Biochemist: The target is a SPOR domain-containing protein from Streptomyces.

Target sequence: MSTLTAQMSSDGGPWRLYVVLYGESEWPTARFASGPVPTGADRREALAALGYEVVPGAEWAWIEDSQKPDDDSTPVVLIAAVDVREQEEVTA

Starting nanobody, numbered sequentially: EVQLVESGGGLVQPGGSLRLSCAASGFTSGIIFTSWVRQAPGKGLEWIGRINFFGDTYYNPSLKSLVTISRDNSKNTLYLQMNSLRAEDTATYYCATEELSPGSRTLDFYWGQGTTVTVSS

Here is the predicted structure of the unmutated complex.
């Protein structure tokens, strides 16, 4: 069981949450409706639907950036990330 | 070791087209954005645009009609398509990437060594 990264990002549009799988053409992804930042529970539910869980004790890290790097007059970009792992095989 | 390697530069005639590539390797956490930036001889850096994993792009408004940024996630490769090239597009073109490491809560920046495009008759 290896640790992977999930990210959640928005640049003013709907939030998207995904599990980073380098070398793959498609990553497990959940989309949220436009509106408020998905709650921690929303994120866990979405990850579970993708087959993942937040590593125990891991916390979401948030980064604020500008759409044009180093130009704070341009729109804000928000990104969050957390360590995740594949859920163990469990009958649901 | 994290590496970004640009390729595809060279000599091109005015009005021509060129596609640059940026191959990424060695990343262990999530890349959030990758950008193209250029520097003409004797000038400062000029940001061209950025792309996220989903292919959403943001361009420098002055260049938007001239360039297209795309990516191939299966190859960890970013592309810059340039059309209708002019002498003023002569520059070294760099790709740059931000990687967020949630465990350490660090944001790291990586740059390639650049590939040179010369637009001349």
């Amino acid at each position: 069981m290896s640790t992977l990264t999930a990210q959640m990002s928005s640049d003013g549009g709907p939030w998207r949450l995904y599990v980073v799988l380098y070398g793959e053409s498609e990553w497990p992804t959940a989309r949220f409706a436009s509106g408020p930042v998905p709650t921690g529970a929303d994120r866990r539910e979405a990850l579970a639907a993708l087959g993942y869980e937040v590593v125990p004790g891991a916390e979401w890290a948030w980064i604020e950036d500008s759409q044009k790097p180093d130009d704070d007059s341009t729109p804000v970009v928000l990104i969050a990330a957390v360590d995740v792992r594949e859920q163990e095989e469990v009958t649901a | 070791e994290v590496q970004l390697v640009e390729s595809g530069g060279g000599l091109v005639q005015p009005g021509g087209s060129l596609r640059l590539s940026c191959a990424a390797s060695g990343f262990t956490s999530g890349i959030i954005f990758t950008s193209w930036v250029r520097q003409a001889p004797g000038k400062g850096l000029e940001w061209i645009g950025r792309i996220n994993f989903f292919g959403d792009t943001y361009y420098n408004p002055s260049l938007k009609s001239l360039v297209t940024i795309s990516r191939d996630n299966s190859k960890n490769t970013l592309y810059l398509q340039m059309n209708s090239l002019r002498a003023e597009d002569t520059a070294t073109y760099y790709c740059a990437t931000e990687e967020l490491s949630p465990g350490s809560r660090t944001l790291d920046f990586y740059w390639g060594q650049g590939t040179t495009v010369t637009v001349s008759s």

All structures and binding outcomes here come from computation rather than experiment.

Is the candidate with Phe33→Tyr, Phe53→Pro and Phe54→Leu worse at binding than the starting nanobody?

Structural biologist: No, it is predicted to be better, and becomes the running best. In CDR1, Tyr33 keeps target Val77 and Ile79. In CDR2, Pro53 adds target Tyr18 to Trp27, while Leu54 keeps target Arg16 and Tyr18 but loses Thr29. Framework Asn73 gains target Ser25 and Trp27. Smaller CDR2 side chains may let the binder settle closer, though no substitution can be credited alone.

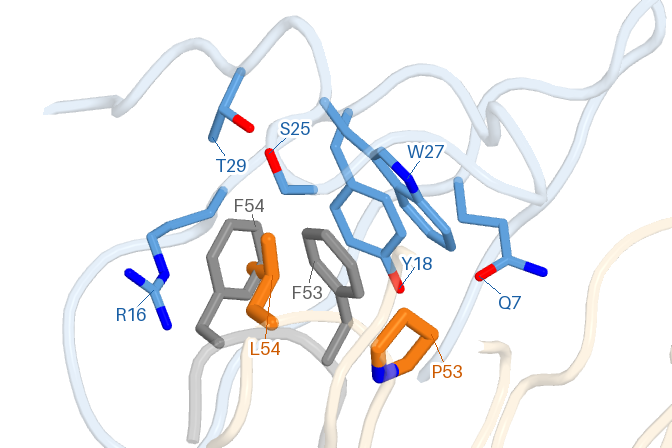
Phe53→Pro and Phe54→Leu, old side chains gray and new ones orange, with target Arg16, Tyr18 and Trp27 in blue. Each close-up shows one of several predicted models, with close polar atoms joined by dashes; the text goes by what most predictions agree on, which may be fewer bonds.

Biochemist: Do Ser29→Thr, Gly30→Tyr and Asp56→Gly weaken or strengthen the grip?

Structural biologist: They greatly weaken the predicted grip. In the running best, Ser29 and Gly30 make backbone hydrogen bonds to target Tyr22 and Gln7, and Asp56 forms a salt bridge with target Arg16. Glycine cannot make that bridge, but the candidate cannot be placed reliably, so its contacts are unknown.

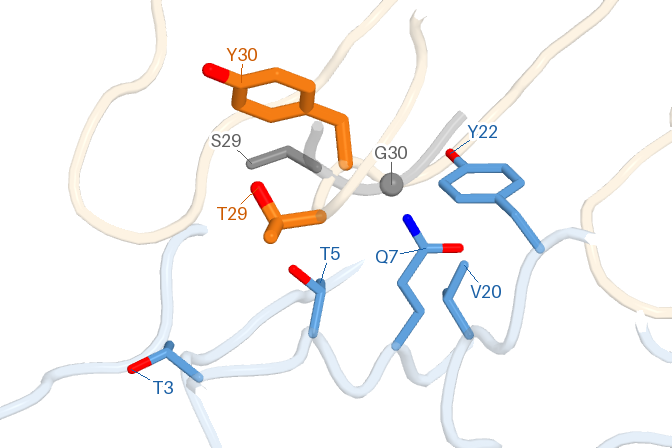
Gly30→Tyr and Ser29→Thr laid onto the earlier pose, near target Gln7 and Tyr22.

Biochemist: Do Gly30→Ile, Arg50→Glu and Leu54→Lys favour binding or disfavour it?

Structural biologist: They strongly disfavour it in the prediction, leaving no trustworthy pose. Repulsion is plausible: Glu50 replaces an arginine paired with target Asp65, and Lys54 brings positive charge toward target Arg16.

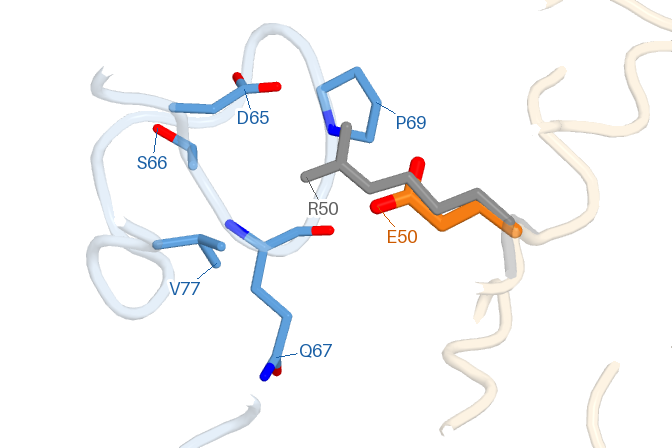
Arg50→Glu laid onto the earlier pose, near target Asp65, Ser66 and Gln67.

Biochemist: Is Gly30→Tyr alone neutral?

Structural biologist: No, it is predicted to be detrimental. Tyr30 reaches target Thr5, Ala81 and Val82 and hydrogen-bonds to Asp83. However, glycine's bond to target Gln7 goes, as do the backbone bonds from binder Ser29 and Ile31 to target Tyr22. Accommodating the ring may displace CDR1.

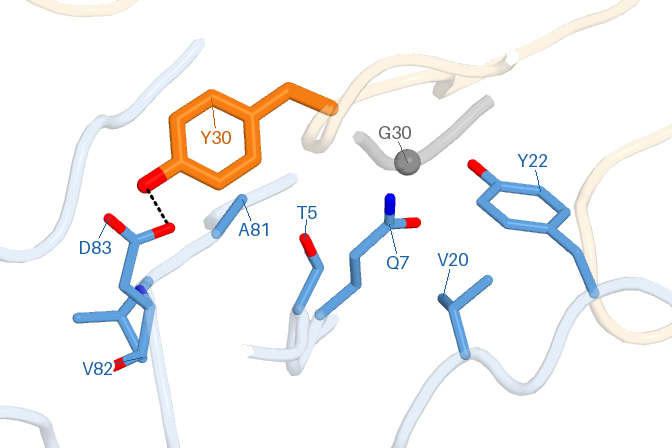
Gly30→Tyr with target Thr5, Gln7, Tyr22 and Asp83.

Biochemist: Does the Ile32→Trp candidate outperform the running best?

Structural biologist: Yes, by a large predicted margin, and it becomes the running best. Isoleucine rests on target Ile79, whereas tryptophan spans Ser9, Asp65, Val77 and Ile79, probably covering these strands more fully. Binder Arg50 gains a salt bridge and Asn52 a hydrogen bond, both with target Asp11. Binder Tyr33 trades target Ile79 for Pro69, and Gly30 loses its bond to target Gln7.

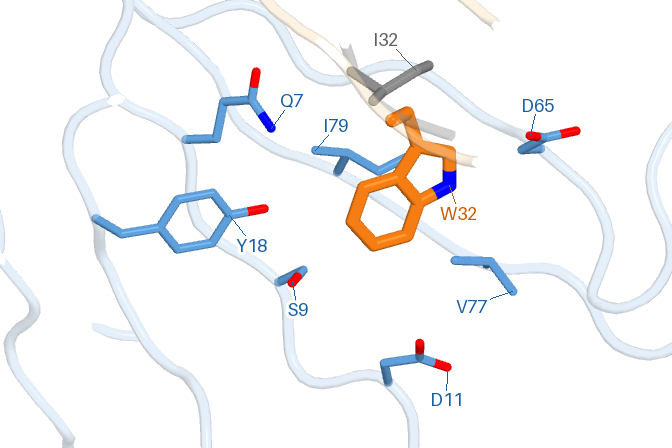
Ile32→Trp with target Ser9, Asp65, Val77 and Ile79.

Biochemist: Do Tyr33→Val, Arg50→Ser and Leu107→Trp leave binding unchanged?

Structural biologist: No, predicted binding falls sharply, and no dependable pose emerges. Tyr33 and Arg50 both hydrogen-bond to target Gln67, which their shorter replacements probably cannot do. Tryptophan may also crowd the place where Leu107 meets target Ile63 and Asp65.

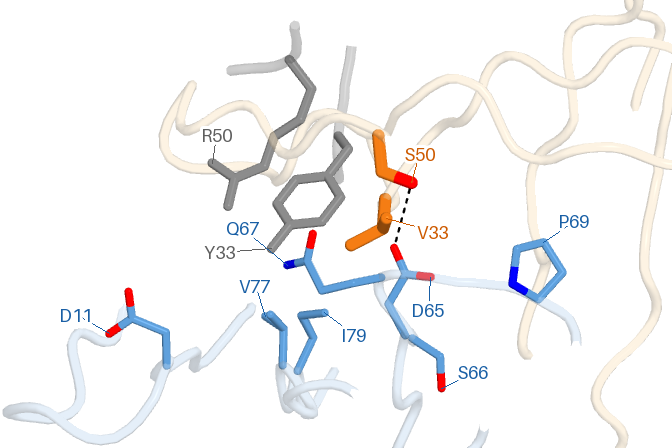
Tyr33→Val and Arg50→Ser with target Asp11, Gln67 and Pro69.

Biochemist: Is the candidate with Leu100→Met, Pro102→His and Arg105→Ile in CDR3 a worse binder?

Structural biologist: Yes, far worse as modelled. Met100 retains target Ile63, Ile79 and Ala81. His102 exchanges proline's packing against target Thr5, Ala81 and Val82 for Thr3 and a hydrogen bond to Asp83, while Ile105 only grazes target Ala61. Binder Arg50 also switches from target Asp11 to Asp65. Lost packing may contribute, but the substitutions' effects cannot be separated.

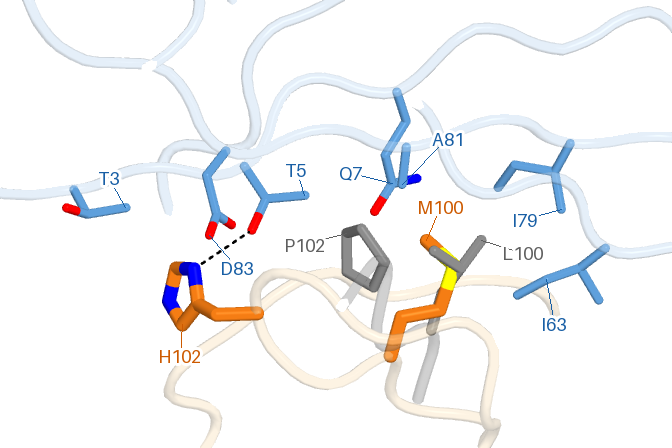
Leu100→Met and Pro102→His with target Thr5, Ile63, Ala81 and Asp83.

Biochemist: Does Gly103→Ser weaken or strengthen the grip?

Structural biologist: Neither, the predicted grip is essentially unchanged, so Gly103 stays. Glycine has no lasting contact and serine merely brushes target Asp83, suggesting a peripheral position.

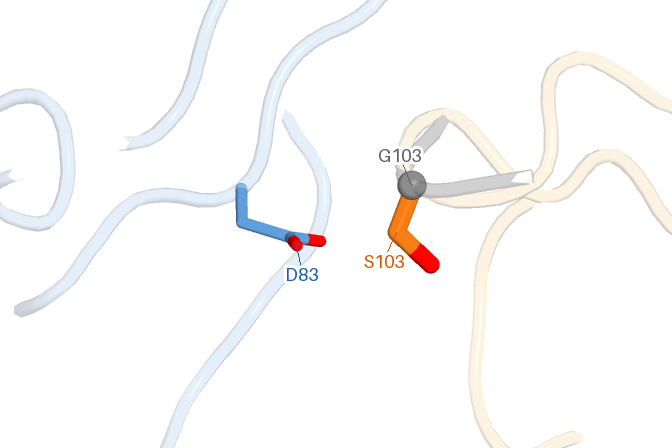
Gly103→Ser with target Asp83.

Biochemist: Do Trp32→Gly, Tyr33→Phe and Asn52→Asp favour binding or disfavour it?

Structural biologist: They are predicted to disfavour it. Gly32 gives up nearly all of tryptophan's packing. Phe33, lacking the hydroxyl, loses the hydrogen bond to target Gln67 and lies against Val77 and Ile79. Asp52 swaps a bond with target Asp11 for a salt bridge with Arg16, apparently too little compensation.

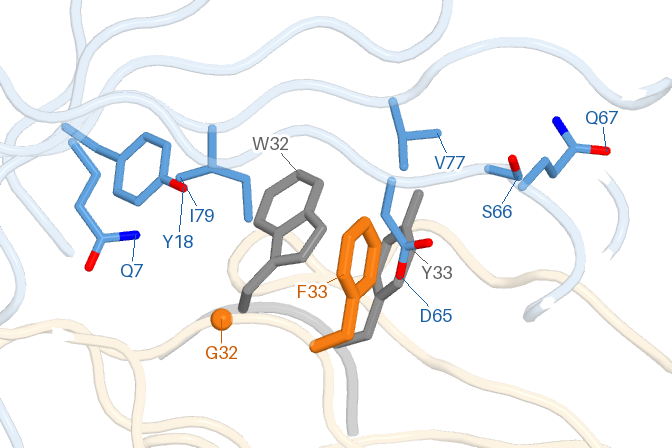
Tyr33→Phe and Trp32→Gly with target Gln67, Val77 and Ile79.

Biochemist: Is Leu54→Trp neutral for binding?

Structural biologist: No, its computed effect is severely detrimental. Tryptophan keeps target Arg16 and Tyr18 and adds Thr29. Elsewhere, binder Trp32 loses target Asp65, Tyr33 loses target Pro69, and Arg50 moves from target Asp11 to Asp65. Extra bulk here may shift the whole binder.

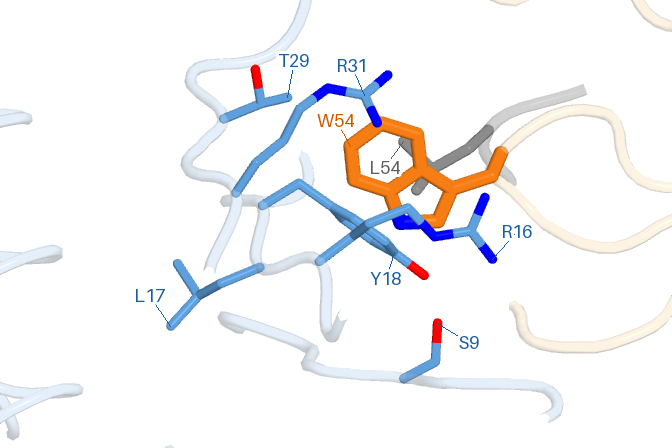
Leu54→Trp with target Arg16, Tyr18 and Thr29.

Biochemist: Does the candidate with Ile31→Asn, Tyr33→Leu and Phe109→His outperform the running best?

Structural biologist: No, it is predicted to underperform. Asn31 keeps target Gln7 and Tyr22, and position 109 has little contact either way. Leu33 leaves target Gln67 and Pro69 for Asp65, while binder Arg50 and Asn52 both lose target Asp11. That makes position 33 a suspect, without isolating it.

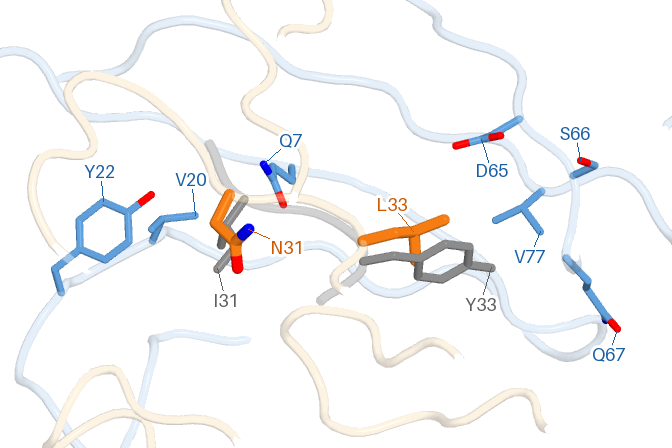
Tyr33→Leu and Ile31→Asn with target Gln7, Tyr22, Asp65 and Gln67.

Biochemist: Does Arg105→Lys leave binding unchanged?

Structural biologist: Yes, predicted binding is about the same, and Arg105 stays. Both long, positive side chains lie against target Ala61. Binder Leu100 loses target Ala81 without evident cost.

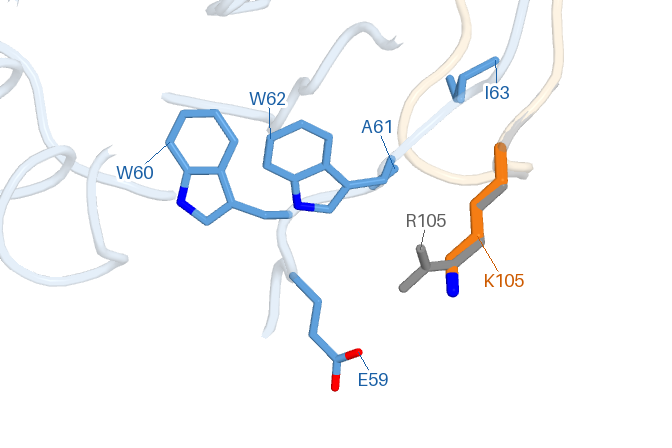
Arg105→Lys with target Trp60 and Ala61.

Biochemist: Is the Asp108→Glu candidate worse at binding?

Structural biologist: No, it is modelled as roughly equivalent, so Asp108 stays. Neither acid steadily engages the target. New contacts from binder Asp56 and Phe109 to target Asp11 and Asp70, respectively, seem to add little.

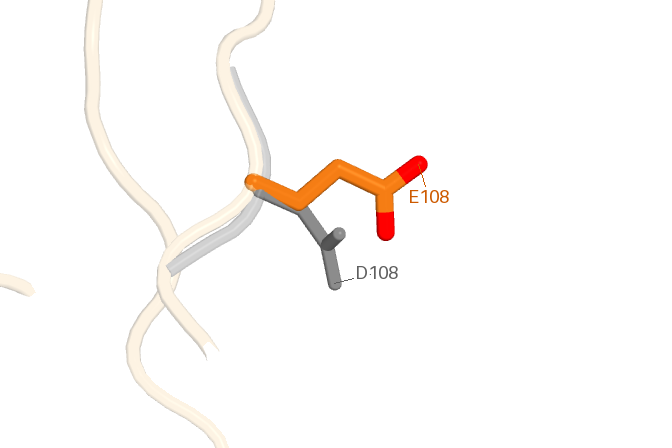
Asp108→Glu, with no target residue close enough to draw.

Biochemist: Does Leu100→Tyr weaken or strengthen the grip?

Structural biologist: It greatly weakens the computed grip. Leucine sits on the target's hydrophobic Ile63, Ile79 and Ala81, while tyrosine trades Ile79 for Ala61. Binder Arg50 again leaves target Asp11 for Asp65, and Leu107 loses that same Asp65. The longer, rigid side chain probably fits this patch poorly.

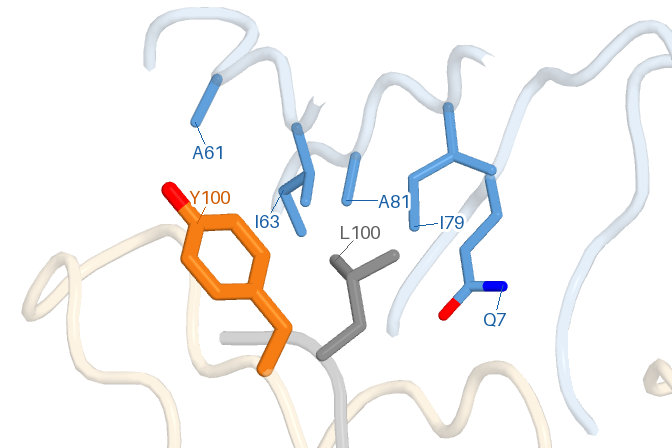
Leu100→Tyr with target Ala61, Ile63, Ile79 and Ala81.

Biochemist: Does Asp56→Asn favour binding or disfavour it?

Structural biologist: It heavily disfavours predicted binding. Asparagine removes a like-charge pairing with target Asp11, but also the salt bridge to target Arg16, and binder Arg50 shifts from target Asp11 to Asp65. Since size hardly changes, the negative charge appears worth more than the repulsion costs.

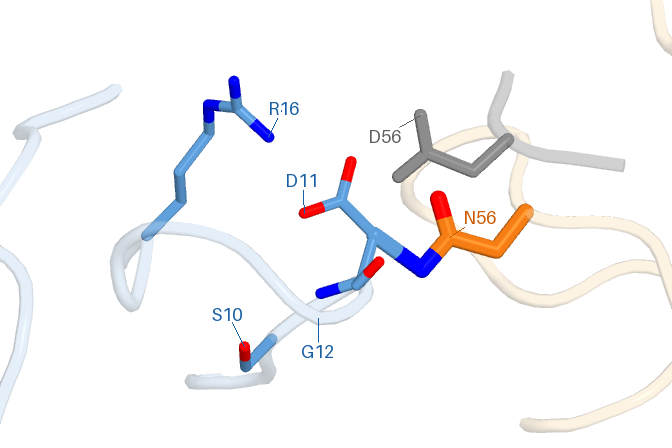
Asp56→Asn with target Asp11 and Arg16.

Biochemist: Is Arg50→Trp a neutral substitution?

Structural biologist: No, it is expected to be detrimental. Tryptophan keeps target Pro69 and the bond to Gln67's backbone, but loses the bond to its side chain and the salt bridge with target Asp11. Binder Asn52 loses that aspartate too. Packing apparently cannot replace arginine's polar contacts.

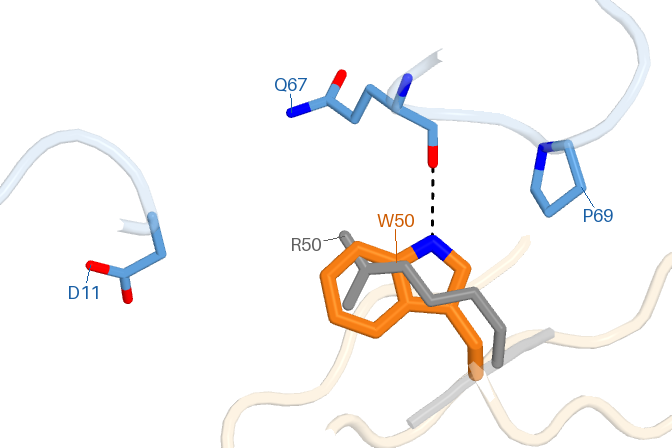
Arg50→Trp with target Asp11, Gln67 and Pro69.

Biochemist: Does the candidate with Trp32→Ile, Leu54→Ala and Arg105→Gly outperform the running best?

Structural biologist: No, it falls far short in the prediction. Ile32 reaches only target Ile63 and Ile79, Ala54 loses target Arg16, and Gly105 scarcely meets target Ala61. Undoing the tryptophan probably contributes, given its earlier effect alone.

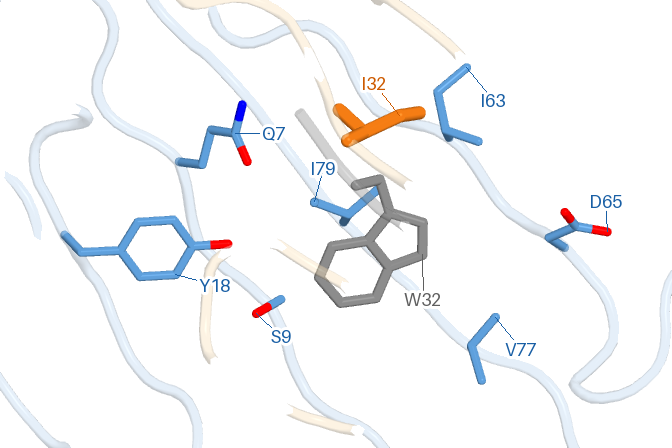
Trp32→Ile with target Ser9, Ile63, Val77 and Ile79.

Biochemist: Which design is best overall?

Structural biologist: The one carrying Ile32→Trp, Phe33→Tyr, Phe53→Pro and Phe54→Leu. It is predicted to bind far better than the start, with a confidently modelled interface.

Final sequence: EVQLVESGGGLVQPGGSLRLSCAASGFTSGIWYTSWVRQAPGKGLEWIGRINPLGDTYYNPSLKSLVTISRDNSKNTLYLQMNSLRAEDTATYYCATEELSPGSRTLDFYWGQGTTVTVSS

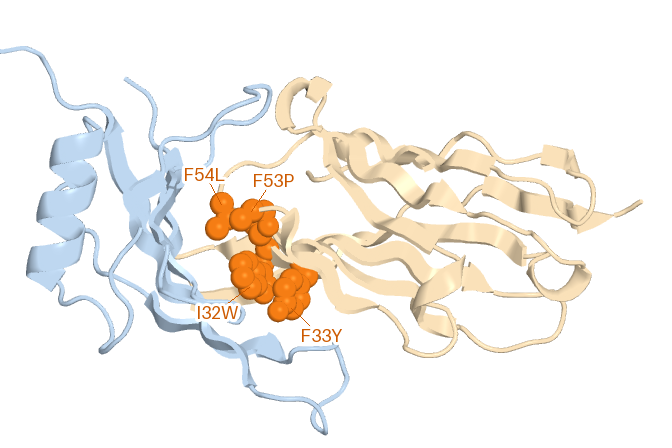
The final complex, target pale blue and binder pale orange, with side chains that differ from the start as orange spheres.

Biochemist: What does this target want from a binder?

Structural biologist: The predictions favour a broad aromatic side chain at binder position 32, over target Val77 and Ile79. They favour moderately sized leucines at 54, against target Arg16 and Tyr18, and at 100, against target Ile63, Ile79 and Ala81. They also favour complementary charges: binder Asp56 with target Arg16, and binder Arg50 with target Asp11, a pairing that many poorer candidates lose.

Binder Tyr33, Asn52, Pro53, Pro102 and Leu107 supply further hydrogen bonds or packing, though they are only ever changed alongside other residues. Conservative substitutions at 103, 105 and 108 make little difference. The predictions argue against removing the charges at 50 or 56, and against large rings at 30, 54 or 100, where new local contacts come with losses elsewhere.